A methionine, with its long and flexible nonpolar side chain, sits partway along one helix of the target, a PhoU domain-containing protein from Thermofilaceae. The surrounding helical surface mixes aliphatic, polar and charged residues. The binder is a 64-residue miniprotein with three helices. All structures and effects on binding described here are computed, and none has been tested by experiment.

Target sequence: MEVERGVERILSEASRDVKNNVIDPQQMRNLGMVLLSMGILTDQSYFYVLSNALYTLADAMSSFMRVSSMPLSLEYRGRTEKVLEEMRDEISQALKEMSDAIKERDSCKAMNSAAALLKLSYTINNLAENLKNIVVVGPEE

Starting binder sequence: MIISFEKKIKAFSNNPFTDEDYKEMLEELKEIGKNIPDSYKERSEYFLEIFEILIKMIEEKLKQ

Each variant carries mutations in the binder and is compared with the template, the best design up to that point. The starting sequence is the first template.

Ile58Ala leaves predicted binding unchanged. The mutation trims a branched side chain near the end of helix 3 to a methyl group. Neither the starting design nor this variant can be placed reliably on the target, so their contacts cannot be compared.

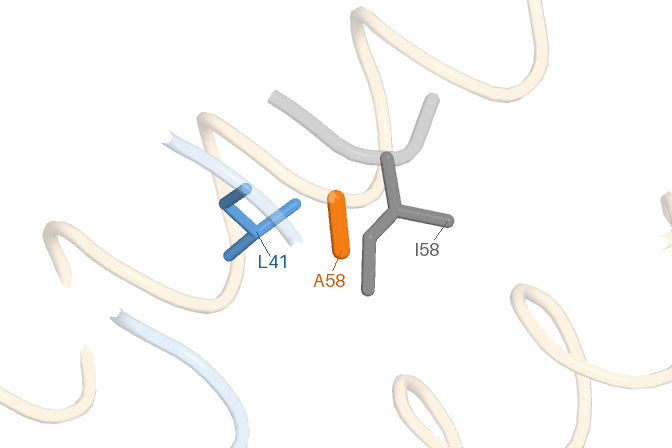
Ile58Ala beside target Leu41, with the old side chain in gray, the new one in orange and the target residue in blue. Throughout, dashed lines are the polar contacts of just the one model drawn; the text follows the consensus of the predictions, so the two can differ.

With Ile50Tyr, computed binding goes down. A larger phenolic side chain replaces an aliphatic one in the middle of helix 3, but the binding mode remains uncertain and offers no explanation.

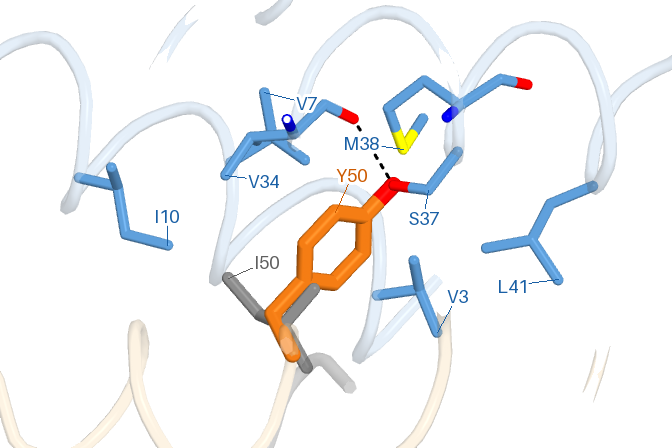
Ile50Tyr among target residues including Val3, Val34 and Met38.

Ala11Glu + Leu29Arg + Glu49Asp gives a predicted loss. Nonpolar residues on helices 1 and 2 become charged, and an acidic side chain on helix 3 is shortened. Without a dependable complex, the loss cannot be traced to any contact.

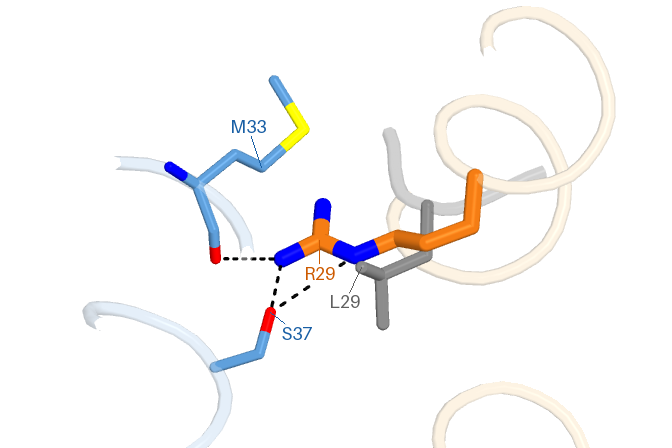
Leu29Arg with target Met33 and Ser37.

Lys8Glu + Glu28Asn + Phe51His probably reduces predicted binding. The variant reverses a charge on helix 1, removes one from helix 2 and puts a more polar ring on helix 3. Its position on the target is again unresolved.

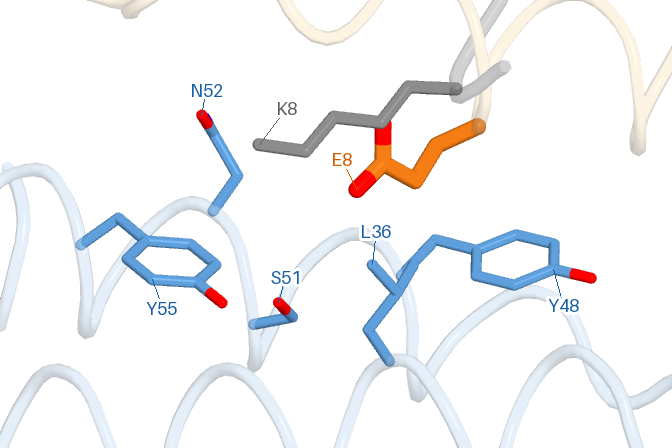
Lys8Glu near target Leu36, Asn52 and Tyr55.

For Ile3Val + Arg43Ala + Leu54Tyr, predicted binding is reduced. Helix 1 loses a little bulk, while helix 3 loses a positive charge and acquires an aromatic ring. No reliable contacts are available to explain the result, and the starting design remains the template.

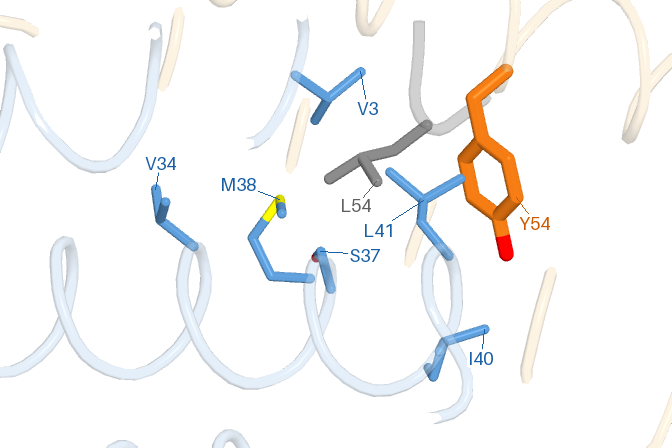
Leu54Tyr with target residues including Val34, Ser37 and Met38.

Tyr46Ile produces a large predicted gain. The binder now adopts a well-defined position, with Ile46 on helix 3 lying against target Met1, Gly6, Arg9 and Ile10. Because glycine has no side chain, a neighboring helix can approach closely here, and a compact aliphatic residue plausibly allows a fit that the longer tyrosine hinders. This variant becomes the template.

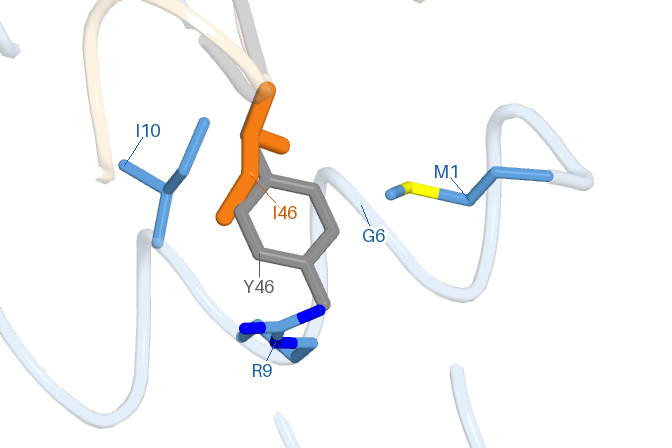
Tyr46Ile with target Met1, Gly6, Arg9 and Ile10.

Tyr22Lys sends computed binding sharply down. In the template, Tyr22 on helix 2 rests against target Ile40; with lysine, the complex is no longer well defined. A charged, flexible chain is probably a poor substitute for the ring at this nonpolar contact, although an effect on the binder's own fold is also possible.

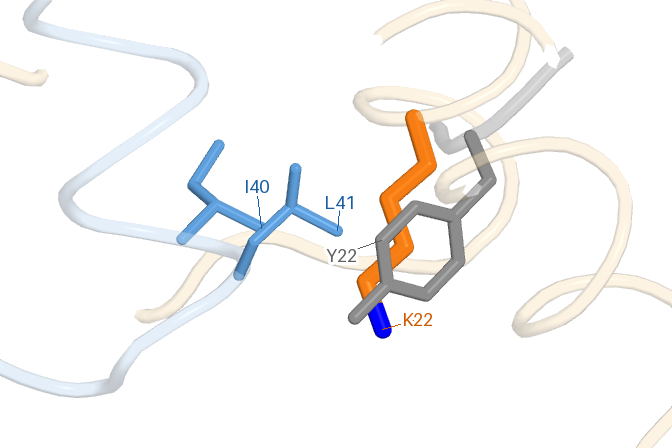
Tyr22Lys beside target Ile40 and Leu41.

Phe17Val + Tyr22Phe + Phe47Ser causes a large predicted loss. In the template, loop residue Phe17 and Tyr22 both touch target Ile40, while Phe47 on helix 3 sits among target Ile10, Gln27, Asn30 and Leu31. The variant has no reliable placement. Removing the well-enclosed Phe47 ring is a plausible cause, but the other mutations may contribute.

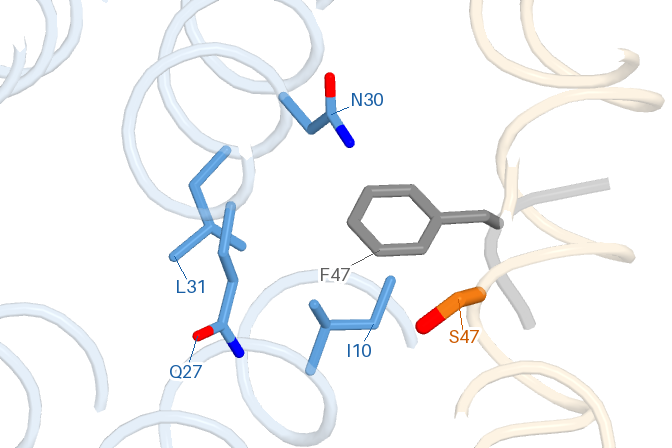
Phe47Ser with target Ile10, Gln27, Asn30 and Leu31.

With Ile3Thr + Lys8Arg + Met25Leu, predicted binding is essentially unchanged. On helix 1, Arg8 keeps the lysine's contact with target Tyr55, reaches Leu36 and Ser51, and hydrogen bonds to Asn52. However, Thr3 gives up the isoleucine's contacts with target Met33 and Leu36, and Leu25 on helix 2 retains target Met33 and Ser37 but loses Ile40. These changes may offset one another, and the template is kept.

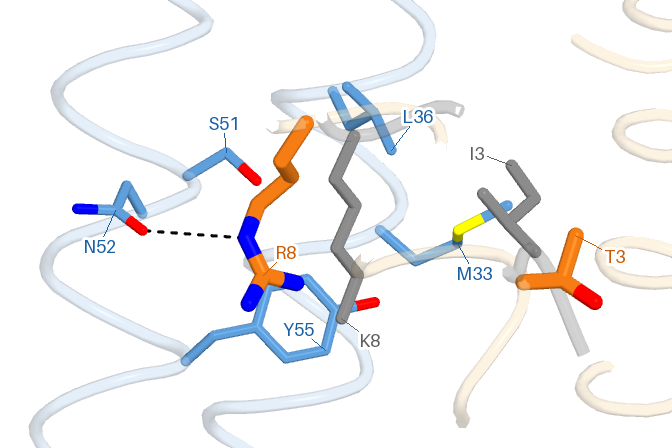
Lys8Arg and Ile3Thr near target Met33, Leu36, Asn52 and Tyr55.

Glu28Asp + Leu29Met + Phe47His greatly reduces predicted binding. Glu28 and Leu29 on helix 2 both contact target Met33 in the template, but the variant lacks a defined binding mode. Histidine, like serine, may be too small and polar to replace phenylalanine against target Ile10 and Leu31, although neither replacement is examined alone.

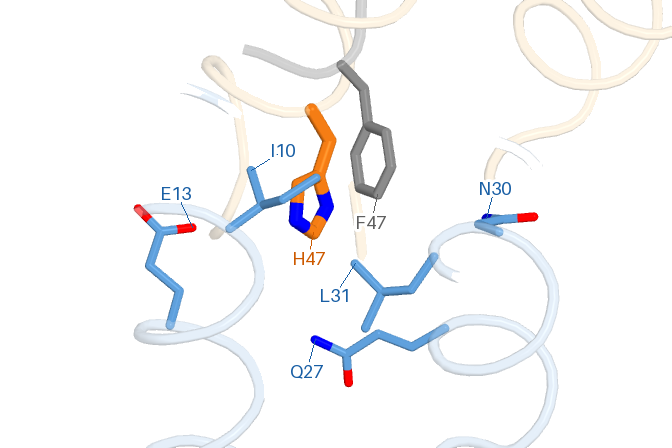
Phe47His with target Ile10, Glu13, Gln27, Asn30 and Leu31.

For Ile2Thr + Ser4Val + Ser13Asn, computed binding goes up. None of the original residues, all on helix 1, contacts the target consistently, and of the replacements only Val4 does, meeting target Tyr55. Binder Lys8 shifts from that tyrosine to a hydrogen bond with target Asn52, and binder Phe12 gains target Val49, while binder Ile3 and Tyr22 lose target Met33 and Ile40, respectively. A nonpolar valine against an aromatic ring is a reasonable source of the gain, though its effect is not isolated. All three mutations are carried forward.

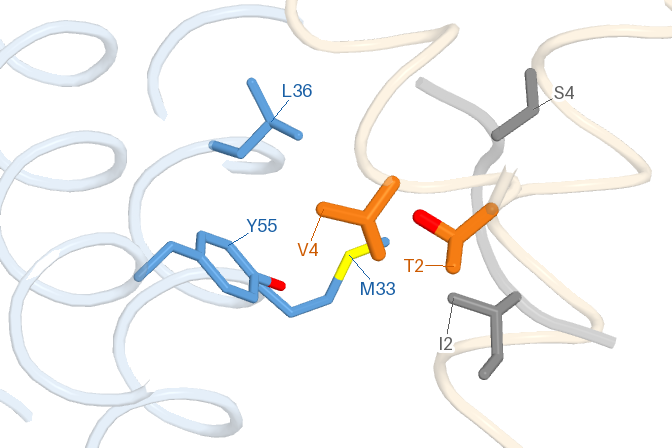
Ser4Val and Ile2Thr with target Met33, Leu36 and Tyr55, the old binder superimposed on the new pose.

Lys7Leu + Lys8Arg + Ile36Leu improves predicted binding. Arg8 preserves the hydrogen bond to target Asn52 and adds packing against target Leu36 and Tyr55, which suits its long chain and flat guanidinium group. Binder position 7 and loop position 36 only graze target Leu36 and Asn30, respectively, before and after mutation. Elsewhere, binder Val4 gains target Met33 and binder Phe47 gains target Val34, while contacts from binder Phe12 to target Val49 and binder Tyr40 to target Gln27 disappear. Arginine may contribute to the gain, but it also appears in an earlier neutral combination. This variant is the new template.

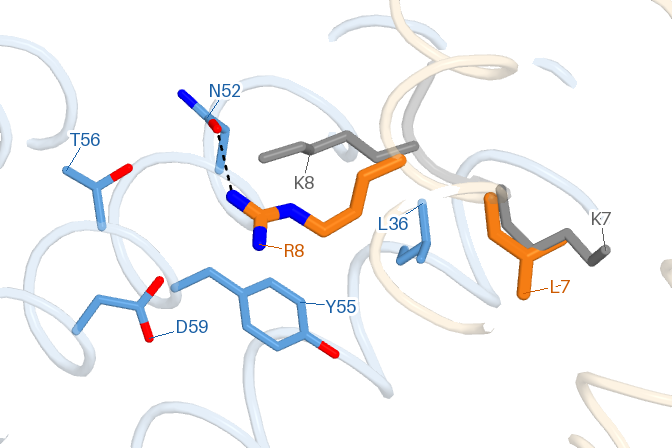
Lys8Arg and Lys7Leu near target Leu36, Asn52 and Tyr55.

Ile58Ala, made in this template, leaves computed binding about level. Isoleucine packs against target Leu41, which alanine scarcely reaches. Binder Leu54 now contacts that leucine, and binder Leu7 and Phe17 gain target Ile40 and Tyr48, respectively, perhaps compensating. The mutation is not retained.

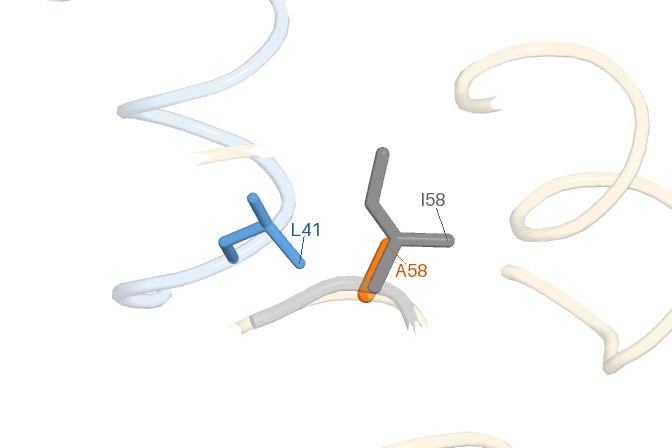
Ile58Ala next to target Leu41.

Phe17Val + Tyr40Gln + Ile46Thr yields neither a predicted gain nor a loss. Val17 still touches target Ile40, and loop position 40 exchanges packing on target Asp24 for a hydrogen bond to Gln27. Thr46 keeps target Gly6 and Ile10 but loses Met1 and Arg9. Threonine shares isoleucine's β-branched shape, suggesting that compactness matters more here than strictly nonpolar character. The template stays as it is.

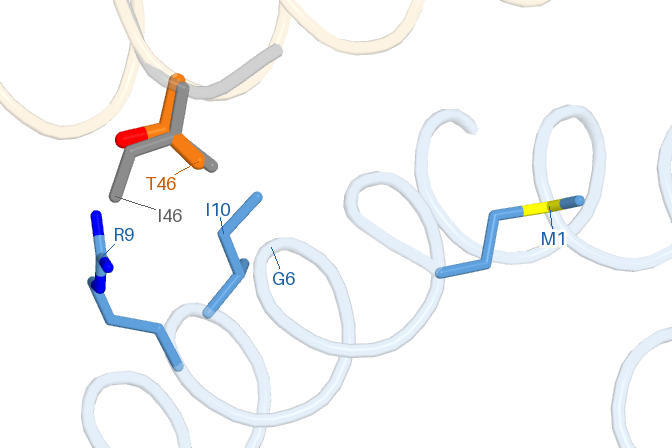
Ile46Thr with target Met1, Gly6, Arg9 and Ile10.

With Ala11Val + Glu42Asn + Ile50Tyr, computed binding goes down steeply. Tyr50 keeps the isoleucine's contacts with target Val3, Gly6 and Val34, adds Val7, Ile10 and Met38, and hydrogen bonds to the Val34 backbone. Val11 touches target Ile40 as well as Tyr48. On helix 3, Glu42 forms a salt bridge with target Arg9 while lying near the like charge of Glu13, whereas Asn42 hydrogen bonds to Glu13 instead. The added contacts do not explain the loss. Crowding by tyrosine would fit its earlier unfavorable result alone, but the missing salt bridge may also matter.

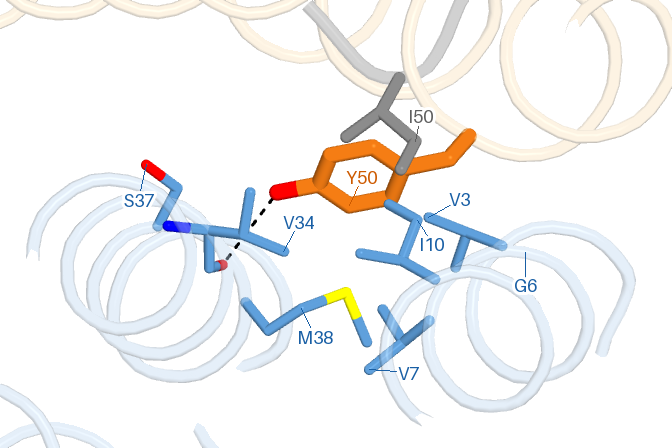
Ile50Tyr among target Val3, Gly6, Val7, Ile10, Val34 and Met38.

Ile32Val results in a predicted loss. Isoleucine on helix 2 spans target Asn30 and Met33, whereas valine, one carbon smaller, reaches only Met33. Binder Val4 and Met25 also lose that methionine, although Phe51 gains it, and binder Tyr40 leaves target Asp24. The extra reach of isoleucine appears to help seat this part of the interface.

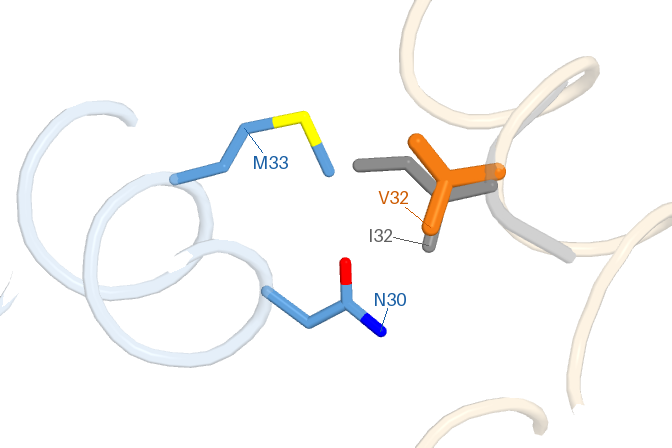
Ile32Val beside target Asn30 and Met33.

For Phe12Met + Ile53Leu + Leu54Asn, predicted binding is strongly reduced. In the template, Phe12 on helix 1 lies against target Tyr48 and Asn52. On helix 3, Ile53 touches target Val3, and Leu54 nestles among target Val3, Val34, Ser37 and Met38. The variant cannot be positioned with confidence. Burying an amide in that largely nonpolar patch is likely to be costly, but the three effects cannot be separated.

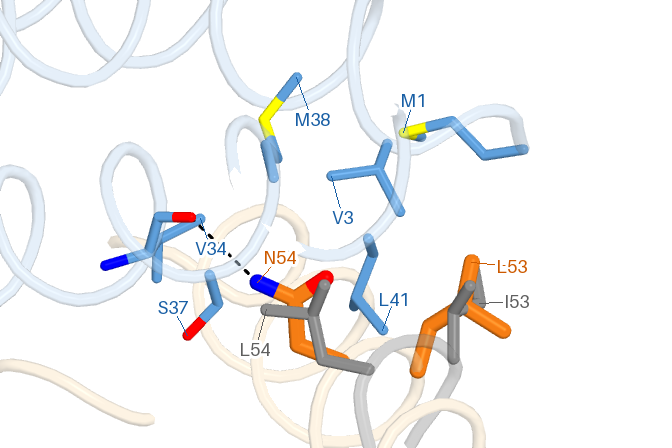
Leu54Asn and Ile53Leu near target Val3, Val34, Ser37 and Met38.

Glu28Phe makes no appreciable difference to predicted binding. Either side chain contacts target Met33. With phenylalanine, binder Val4 and Leu29 lose that methionine and binder Leu7 gains target Ile40, so the ring seems only to redistribute the packing. It is not adopted.

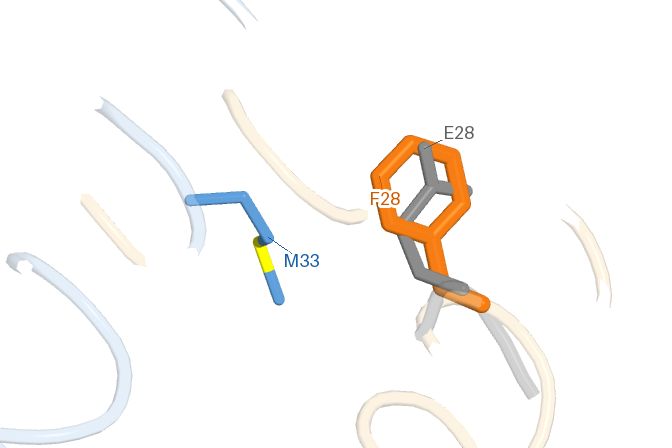
Glu28Phe beside target Met33.

The best design overall is Ile2Thr + Ser4Val + Lys7Leu + Lys8Arg + Ser13Asn + Ile36Leu + Tyr46Ile, which shows a large predicted gain over the start and a confidently modeled interface.

Final binder sequence: MTIVFELRIKAFNNNPFTDEDYKEMLEELKEIGKNLPDSYKERSEIFLEIFEILIKMIEEKLKQ

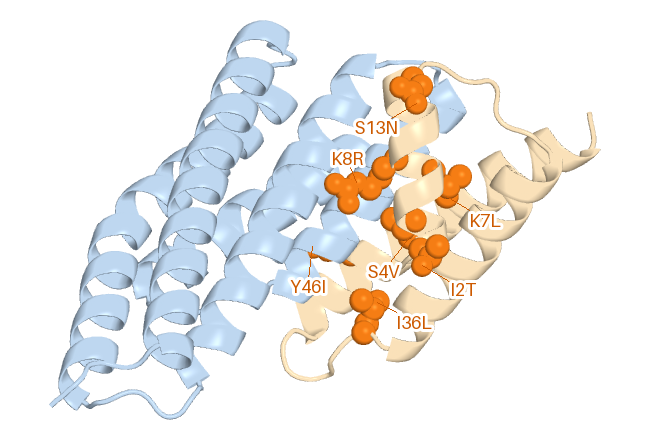
The final complex, with the target in pale blue, the binder in pale orange and the side chains that differ from the start as orange spheres.

The predictions favor a binder whose helix 3 lays a closely fitted nonpolar face over target Val3, Gly6, Ile10, Leu31, Val34 and Met38. The clearest preference is for a compact, branched residue at binder position 46, where isoleucine gives a large predicted gain and threonine is tolerated in combination. An aromatic Phe47 and aliphatic Ile50, Ile53 and Leu54 complete this face, though the evidence for them comes mostly from combined mutations. At its polar edge, binder Glu42 pairs with target Arg9, and binder Arg43 with target Glu13 and Asp17.

On helix 2, the favored design surrounds target Met33 with nonpolar Met25, Leu29 and Ile32, and holds the Tyr22 ring against target Ile40. On helix 1, it places Val4 and Arg8 against target Tyr55, with the arginine hydrogen bonding to target Asn52, and Phe12 against target Tyr48. Binder positions 28 and 58 appear more permissive. The predictions argue against tyrosine at 46 or 50, lysine at 22 and a shorter side chain at 32, and, less directly, against polar residues at 47 or 54.